A mostly helical protein surface that mixes greasy and charged side chains asks two things of a binder: bury the nonpolar patches, and avoid stranding a charge away from water. The site considered here, on a DNA-packaging protein from Eubacteriales, has leucines and aromatic rings alongside lysine, arginine and aspartate. The binder is a nanobody, and both chains are numbered sequentially, with no antibody numbering scheme.

The target, possibly one domain of the full protein: MIEQIKLSMRISHDKLDNDIDANINACLCDLSRVGVATAGKENDPLIVKSAEFYCKWQYNYDGSADRYERAYVALRDSLSLCGDYNAK

The starting nanobody: QVQLQESGGGLVQPGGSLRLSCAASGSTFSILVMGWYRQAPGKQRELVAAIILGEYTAYADSVKGRFTISRDNAKNTVYLQMNSLKPEDTAVYYCTALSYLSFTLYWGQGTQVTVSS

Predicted structure:
Amino acid sequence: MIEQIKLSMRISHDKLDNDIDANINACLCDLSRVGVATAGKENDPLIVKSAEFYCKWQYNYDGSADRYERAYVALRDSLSLCGDYNAK
Amino acid sequence: QVQLQESGGGLVQPGGSLRLSCAASGSTFSILVMGWYRQAPGKQRELVAAIILGEYTAYADSVKGRFTISRDNAKNTVYLQMNSLKPEDTAVYYCTALSYLSFTLYWGQGTQVTVSS
């Protein structure tokens, strides 16, 4: 997961890895908070895309944090109501 | 850019049915999620139904079993079949599309659905 997110943000070094990993974990916690099943899904394409939107939001990638926040929330809320991604 | 056009709203009696349509045009190849939100007067906008990757469906608990979202794979069009309508379903219904390339949630103009005797 972290390598896909670094590639998406054009980061080629390891100096931010601990911070990016903390934000990935925060994203997974927020997904779990709204009922998205995340355990063992670190390579699921929609979970990875959610973390990509979340990290681009948190780091204000290309100055577009508000856009990434709205995209993240839309995907998160859709997954929370999707039976294939619902923790129940 | 993605443009969304809703149709199919109107006035219907309780227990009736309506079918909403939403046609997407423009840069539609990158749409990850299409869905429907609704907003009743004085209330917050809420997610009603979504279809993810053209395949996975999602429904709010309040509409589950009554509403069905579907997509025409040959067209970038989604439908919301609304059955057993209740006065509580009265709202403006907005079509949405989330693009993974523009990272943007696009909104239609909205269509009024009124469920009243």

All structures and binding effects described here are computational predictions, and none comes from an experiment.

In the starting model, the nanobody's CDR2 loop and framework Leu47 cover the target's Leu46 and the stretch from Asp77 to Asp84. CDR3 reaches the target's Lys49, Phe53, Arg67, Tyr68, Ala71, Ala74 and Leu75, with CDR1's Leu32 also touching Leu75. Every mutation is in the nanobody, and each mutant is compared with the parent, the leading design at that point.

L98F/Y100G/S102D/F103G is strongly disfavored by the calculation. In the parent's CDR3, Leu98 lies against the target's Ala71 and Leu75, Tyr100 against Lys49, and Phe103 against Phe53 and Tyr68. Two rings give way to flexible glycines while position 98 grows, but the mutant cannot be placed reliably, so the cause stays open.

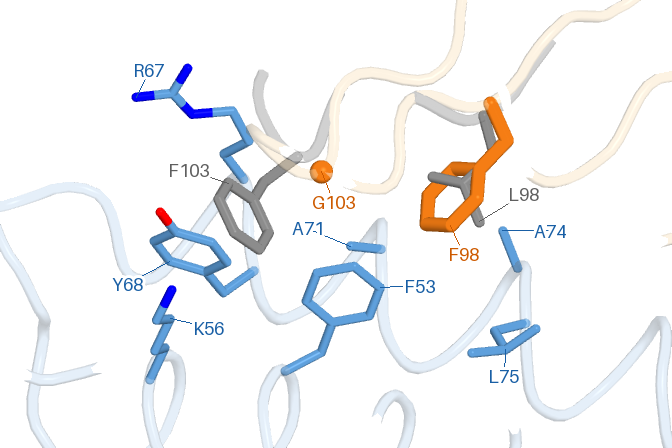
L98F and F103G near the target's Phe53, Tyr68, Ala71 and Leu75, with old side chains gray, new ones orange and target residues blue. Throughout, dashed lines are the polar contacts of just the one model drawn; some don't hold up in repeat predictions, and the text doesn't count them.

I52L/Y56N/A58T/T104H is predicted to bind much worse, with no dependable model of the complex. The parent's Ile52 touches the target's Leu46, Ser78 and Cys82, its Tyr56 meets Asp84, and its Ala58 sits against Leu81 and Cys82. Reshaping this CDR2 patch and making it more polar may spoil the fit.

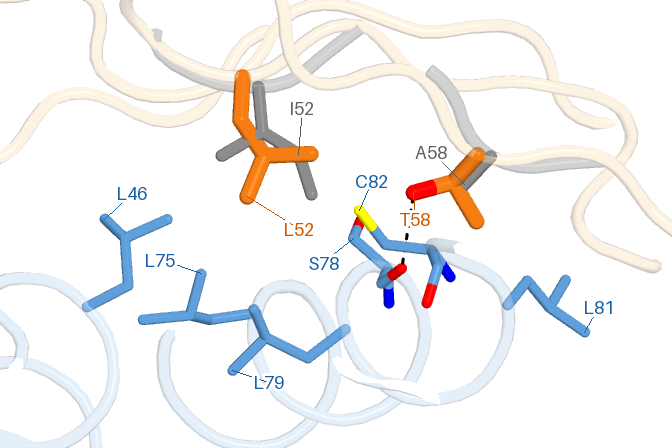
A58T and I52L beside the target's Leu46, Ser78, Leu81 and Cys82.

With A58F/Y100F/S102I/F103G, computed binding goes down sharply. A ring replaces the nanobody's small Ala58 next to the target's Leu81, while CDR3 gives up the ring that met Phe53 and Tyr68. Crowding at 58 is plausible, though the mutant's placement is too uncertain to show it.

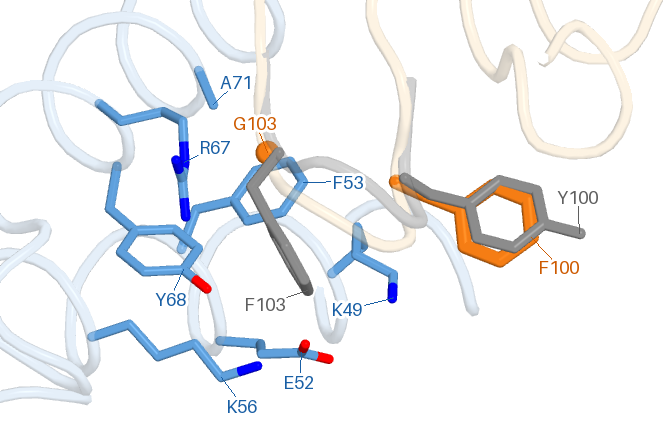
F103G and Y100F with the target's Lys49, Phe53, Arg67 and Tyr68.

Y56R/L98I/S102G/F103S is predicted to be harmless, with no clear gain, so the parent stays. The nanobody's Arg56 forms a salt bridge with the target's Asp84, and Ile98 reaches Phe53, Ala74 and Leu75. Ser103 still touches Phe53 and Tyr68, and Gly102 keeps the backbone hydrogen bond that serine made to Arg67. The nanobody's Tyr59, however, loses its backbone bond to the target's Leu81, so gains and losses may cancel.

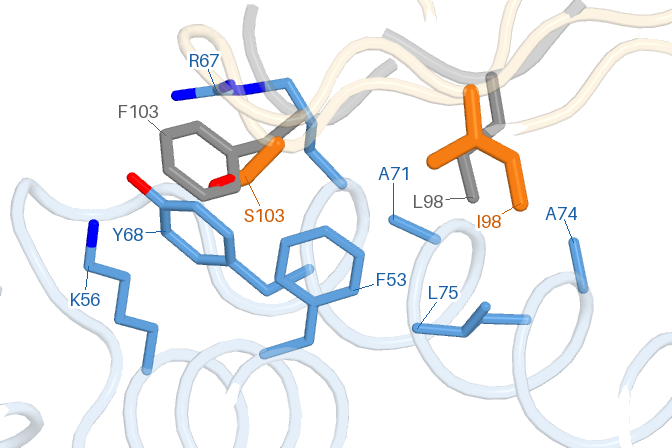
F103S and L98I among the target's Phe53, Tyr68, Ala74 and Leu75.

L98M/L105F is expected to be a much weaker binder. In CDR3, Met98 keeps leucine's contacts with the target's Ala71 and Leu75 and adds Phe53, while Phe105 rests on Ala74 as leucine did. Framework Leu47 slips away from the target's Asp77, but these modest shifts do not explain so large a drop.

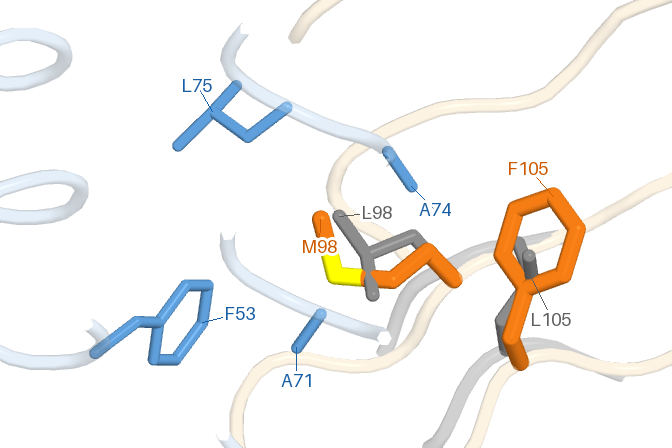
L98M and L105F facing the target's Phe53, Ala71, Ala74 and Leu75.

The calculation disfavors I52V/T104R. Valine is one carbon shorter than isoleucine, and the nanobody's residue 52 now holds the target's Leu46 but no longer Ser78 or Cys82. At 104, a threonine that only grazed the target's Arg67 becomes an arginine pressed against it. Lost packing and repulsion between positive charges could both contribute.

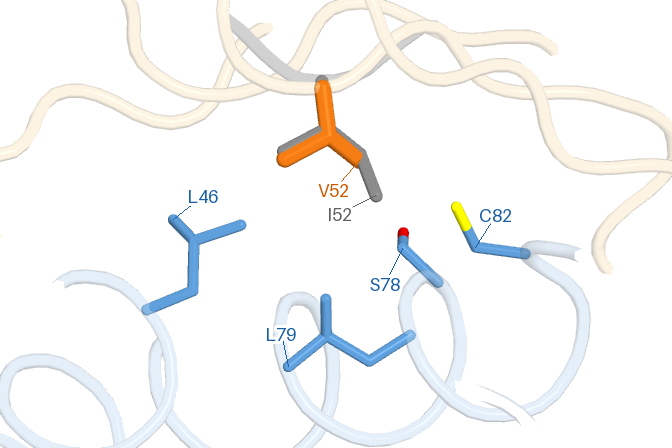
I52V next to the target's Leu46, Ser78, Leu79 and Cys82.

I52T/Y59L is predicted to be very harmful, and no trustworthy complex emerges. Threonine shortens the nanobody's residue 52 and puts a hydroxyl where hydrocarbon met the target's Leu46. That seems the likelier problem, since the nanobody's Tyr59 binds the target's Leu81 through backbone atoms that leucine also has.

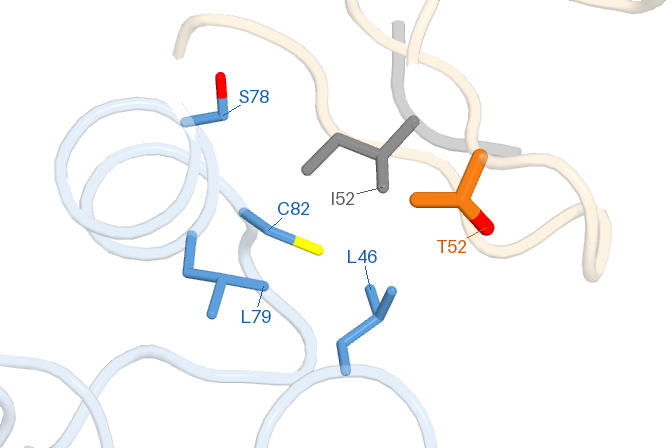
I52T with the target's Leu46, Ser78, Leu79 and Cys82.

Computed binding goes down steeply for Y56F/F103R. The nanobody's Phe56 lies against the target's Asp84 just as tyrosine did. Its Arg103 keeps contact with the target's Tyr68, but loses Phe53 and brings a positive charge close to Arg67. Repulsion there is a reasonable suspect, although the two mutations are not separated.

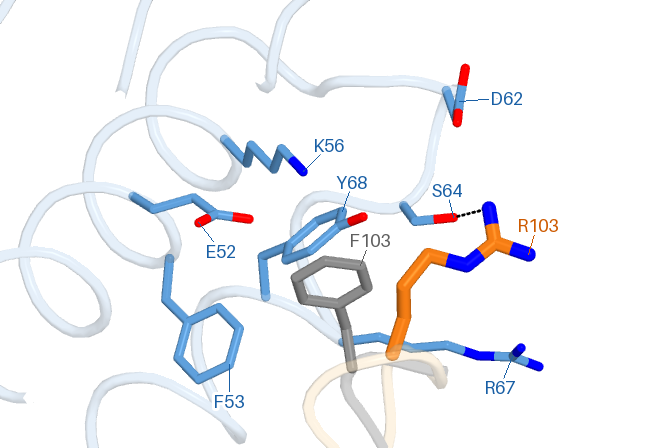
F103R amid the target's Phe53, Lys56, Arg67 and Tyr68.

L53F/L98A is predicted to bind far worse. The nanobody's Leu53, which touched the target's Leu46, becomes a bulkier ring, and its Leu98 shrinks to a methyl group that may not reach Ala71 and Leu75. Without a reliable bound model, neither change can be singled out.

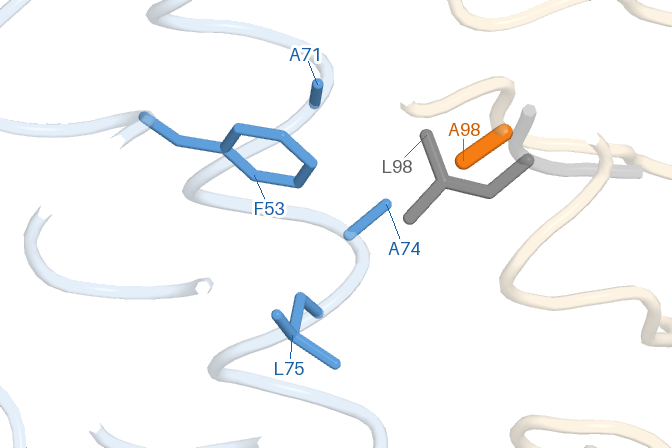
L98A opposite the target's Phe53, Ala71, Ala74 and Leu75.

I52N/L98Q/Y100Q/F103Y is heavily disfavored by the calculation, which finds no convincing way to seat it. All four mutations add polarity, including at nanobody positions that faced the target's Leu46, Leu75 and Phe53. Burying amides and hydroxyls without hydrogen-bond partners is generally costly, and that may be happening here.

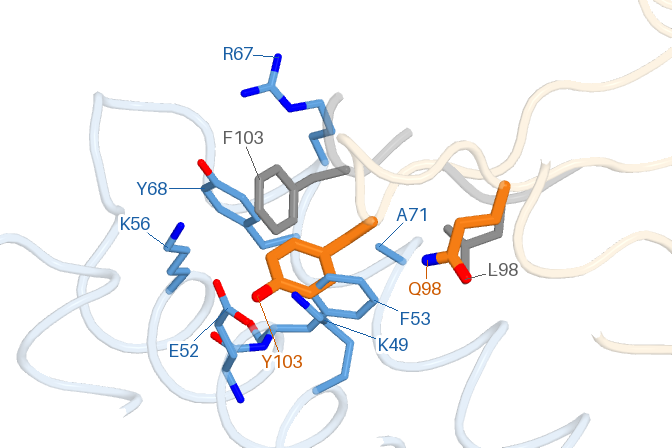
F103Y and L98Q laid onto the parent's pose, near the target's Phe53, Arg67, Tyr68 and Ala71.

L98F/Y100L/S102K/T104V is expected to be a far weaker binder. CDR3 rearranges: Phe98 leaves the target's Leu75 for Arg70, Ala71 and Ala74, Leu100 trades Lys49 for Phe53, and Phe103 moves off Phe53 toward Arg67 and Arg70. The nanobody's Lys102 and Val104 make no lasting contact, and the bond from 102 to the target's Arg67 is gone. A lysine may be unwelcome beside that arginine.

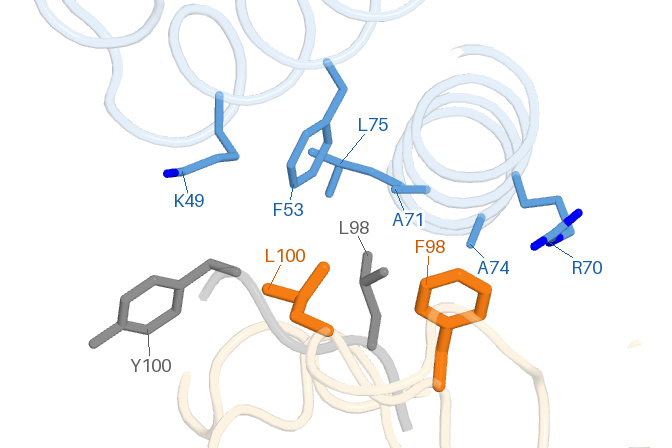
L98F and Y100L with the target's Lys49, Phe53, Arg70 and Leu75.

F29S/Y59L/Y100S/S102D is predicted to bind better and becomes the parent. The nanobody's residue 29 has no stable target contact before or after, and its Ser100 gives up tyrosine's contact with the target's Lys49. Leu59 and Asp102 preserve the backbone hydrogen bonds to the target's Leu81 and Arg67, respectively. A negative charge near Arg67 could help, but the contacts show no new salt bridge and do not account for the gain. Y59L is evidently tolerable here, adding to the suspicion on I52T.

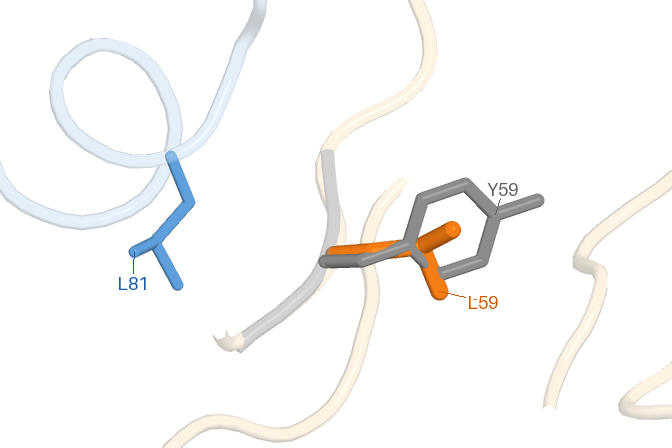
Y59L beside the target's Leu81.

Against this new parent, V33A/I52R/L53V/A58Y is predicted to be severely harmful and yields no credible complex. The parent's Ile52 now nestles against the target's Leu46, Ser78 and Leu79, an unpromising place for a long, charged arginine. Tyrosine at 58 may also crowd the target's Leu81 and Cys82, while the nanobody's positions 33 and 53 lose hydrocarbon.

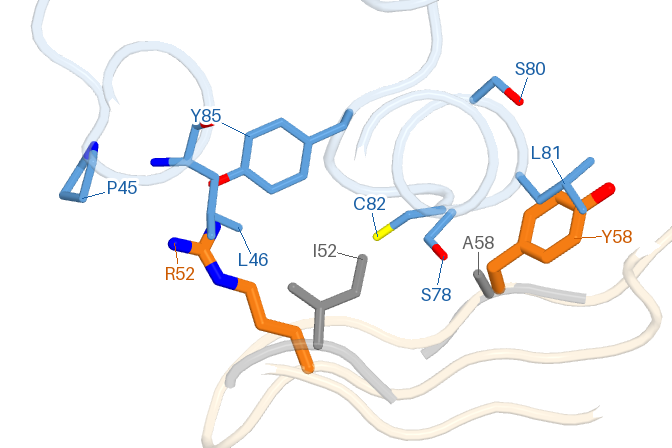
I52R and A58Y overlaid on the parent's pose, with the target's Leu46, Ser78, Leu81 and Cys82.

For L32W/A50Q/A58L/F103Y, computed binding goes down a long way. Every replacement is larger, including at the nanobody's Leu32, which touches the target's Phe53 and Leu75, and its Ala50, which skims Ser78. The interface may lack room for them, though the model is too uncertain to locate a clash.

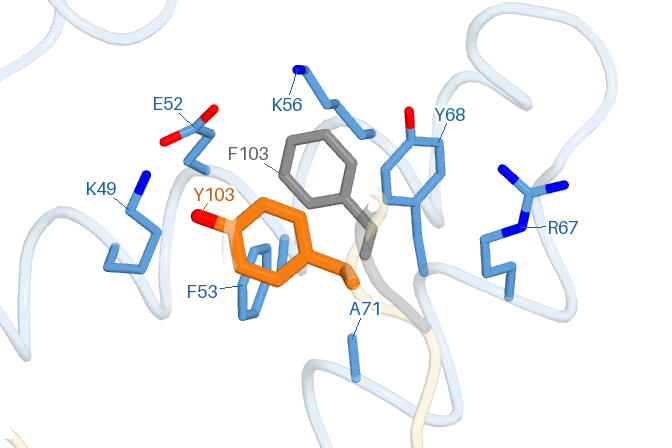
F103Y superimposed on the parent's pose, near the target's Phe53, Arg67 and Tyr68.

T57I/A58F is predicted to bind much worse, again without a well-defined complex. The parent's Thr57 only brushes the target's Leu81, Cys82 and Gly83, whereas its Ala58 sits directly against Leu81 and Cys82. Together with the other substitutions at 58, this suggests a space that suits little more than a methyl group.

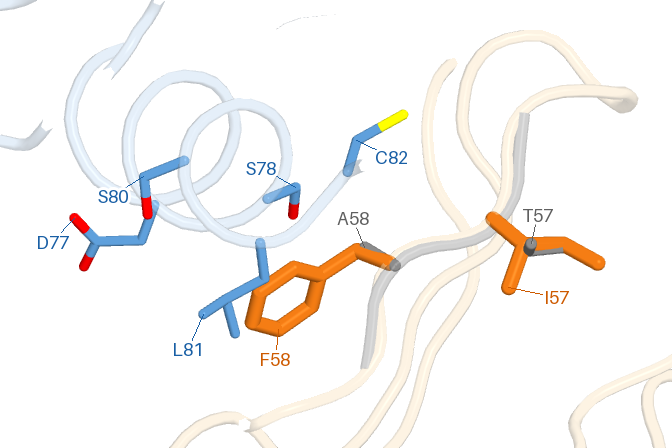
A58F and T57I placed on the parent's pose, beside the target's Ser78, Leu81 and Cys82.

T57N/L98D leaves computed binding about level, and the parent is kept. The nanobody's Asn57 remains peripheral. Its Asp98 still touches the target's Ala71 and swaps leucine's packing against Leu75 for a hydrogen bond to that residue's backbone. Elsewhere, the nanobody's Ile52, Ser100 and Phe103 pick up the target's Cys82, Lys49 and Lys56, respectively, while Leu47 loses Ser78. These new contacts may offset the cost of an acid in a greasy spot.

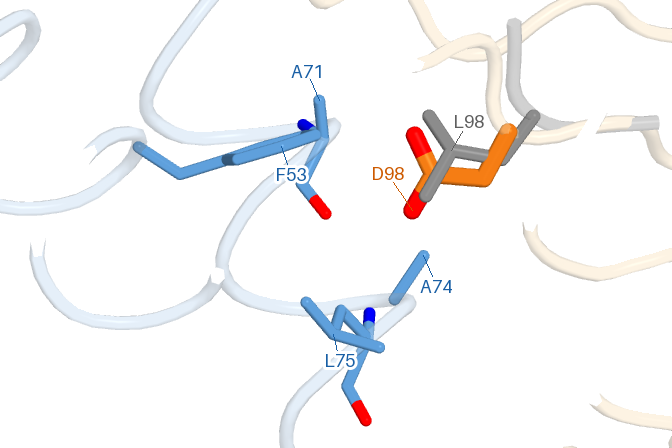
L98D near the target's Phe53, Ala71, Ala74 and Leu75.

The calculation strongly disfavors A50G/Y56H/T57V/A58D. The nanobody's His56 gains a hydrogen bond to the target's Asp84 but leaves Tyr85, Gly50 loses its light touch on Ser78, and Val57 stays marginal. Asp58 pushes a carboxylate against the target's Ser78, Leu81 and Cys82, and the neighboring Leu59 loses its backbone bond to Leu81. A larger, charged residue at 58 may be prying this edge apart.

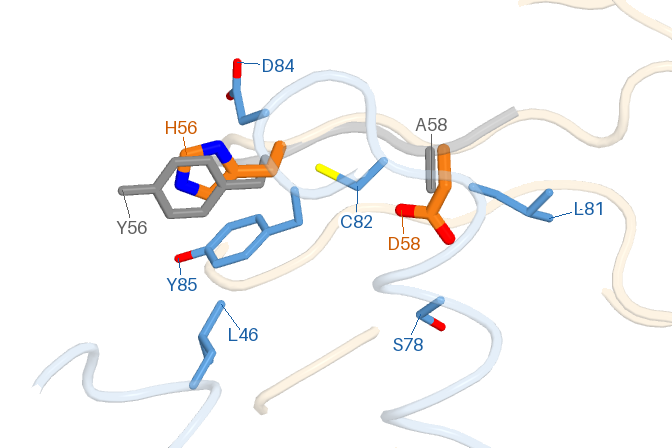
Y56H and A58D with the target's Leu81, Cys82, Asp84 and Tyr85.

Y56F/F103G is expected to be a much stronger binder and becomes the parent. The nanobody's Phe56 keeps the target's Asp84 and Tyr85 and adds Leu46, a good partner for a ring without a hydroxyl. Gly103 only skims the target's Phe53, Arg67, Tyr68 and Ala71, and the nanobody's Leu32 also loses Phe53, but Ser100 gains a backbone hydrogen bond to the target's Lys49. Removing the ring may let CDR3 settle differently. Both mutations appeared earlier in poorly performing combinations, so context seems to matter, and neither can take the credit alone.

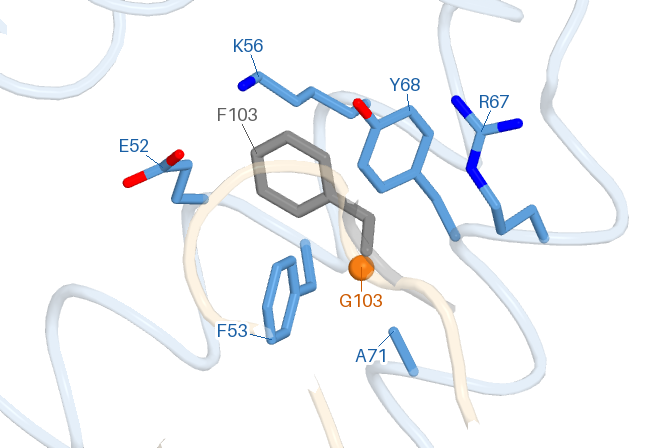
F103G with the target's Phe53, Arg67, Tyr68 and Ala71.

The best design overall therefore carries F29S/Y56F/Y59L/Y100S/S102D/F103G. It is predicted to bind far better than the starting nanobody, and its interface is modelled with confidence.

Its sequence: QVQLQESGGGLVQPGGSLRLSCAASGSTSSILVMGWYRQAPGKQRELVAAIILGEFTALADSVKGRFTISRDNAKNTVYLQMNSLKPEDTAVYYCTALSSLDGTLYWGQGTQVTVSS

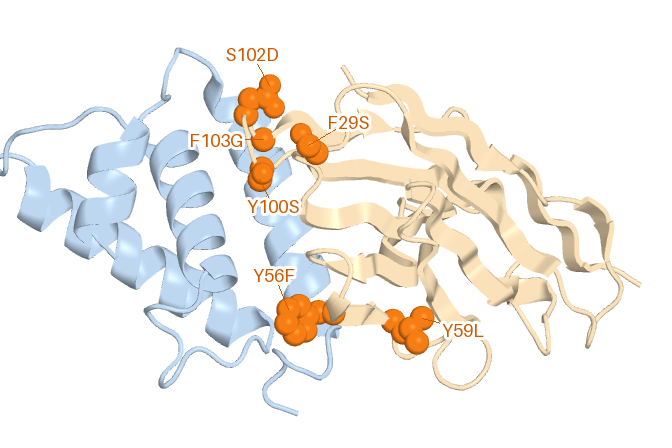
The whole final complex, with the target pale blue, the nanobody pale orange and side chains that differ from the start as orange spheres.

For this target, the predictions favor a closely fitted, nonpolar CDR2. That means isoleucine at nanobody position 52 against the target's Leu46, Ser78 and Leu79, and alanine at 58 against Leu81 and Cys82. Every mutant altering either position fares worse, though always with other mutations present. Phenylalanine at 56 spans the target's Leu46, Asp84 and Tyr85, and arginine there is tolerated in one combination. The nanobody's leucines at 32, 47, 53, 98 and 105 supply the remaining packing, with isoleucine or aspartate also tolerated at 98 alongside other changes.

The favored design makes its hydrogen bonds through the backbone, from nanobody positions 59, 100 and 102 to the target's Leu81, Lys49 and Arg67. In CDR3 it uses serine at 100, aspartate at 102 and glycine at 103, so aromatic rings are not required there. The predictions argue against shortening position 52 or making it polar, against bulk or charge at 58, and against lysine or arginine at 102 to 104, where the nanobody approaches the target's Arg67.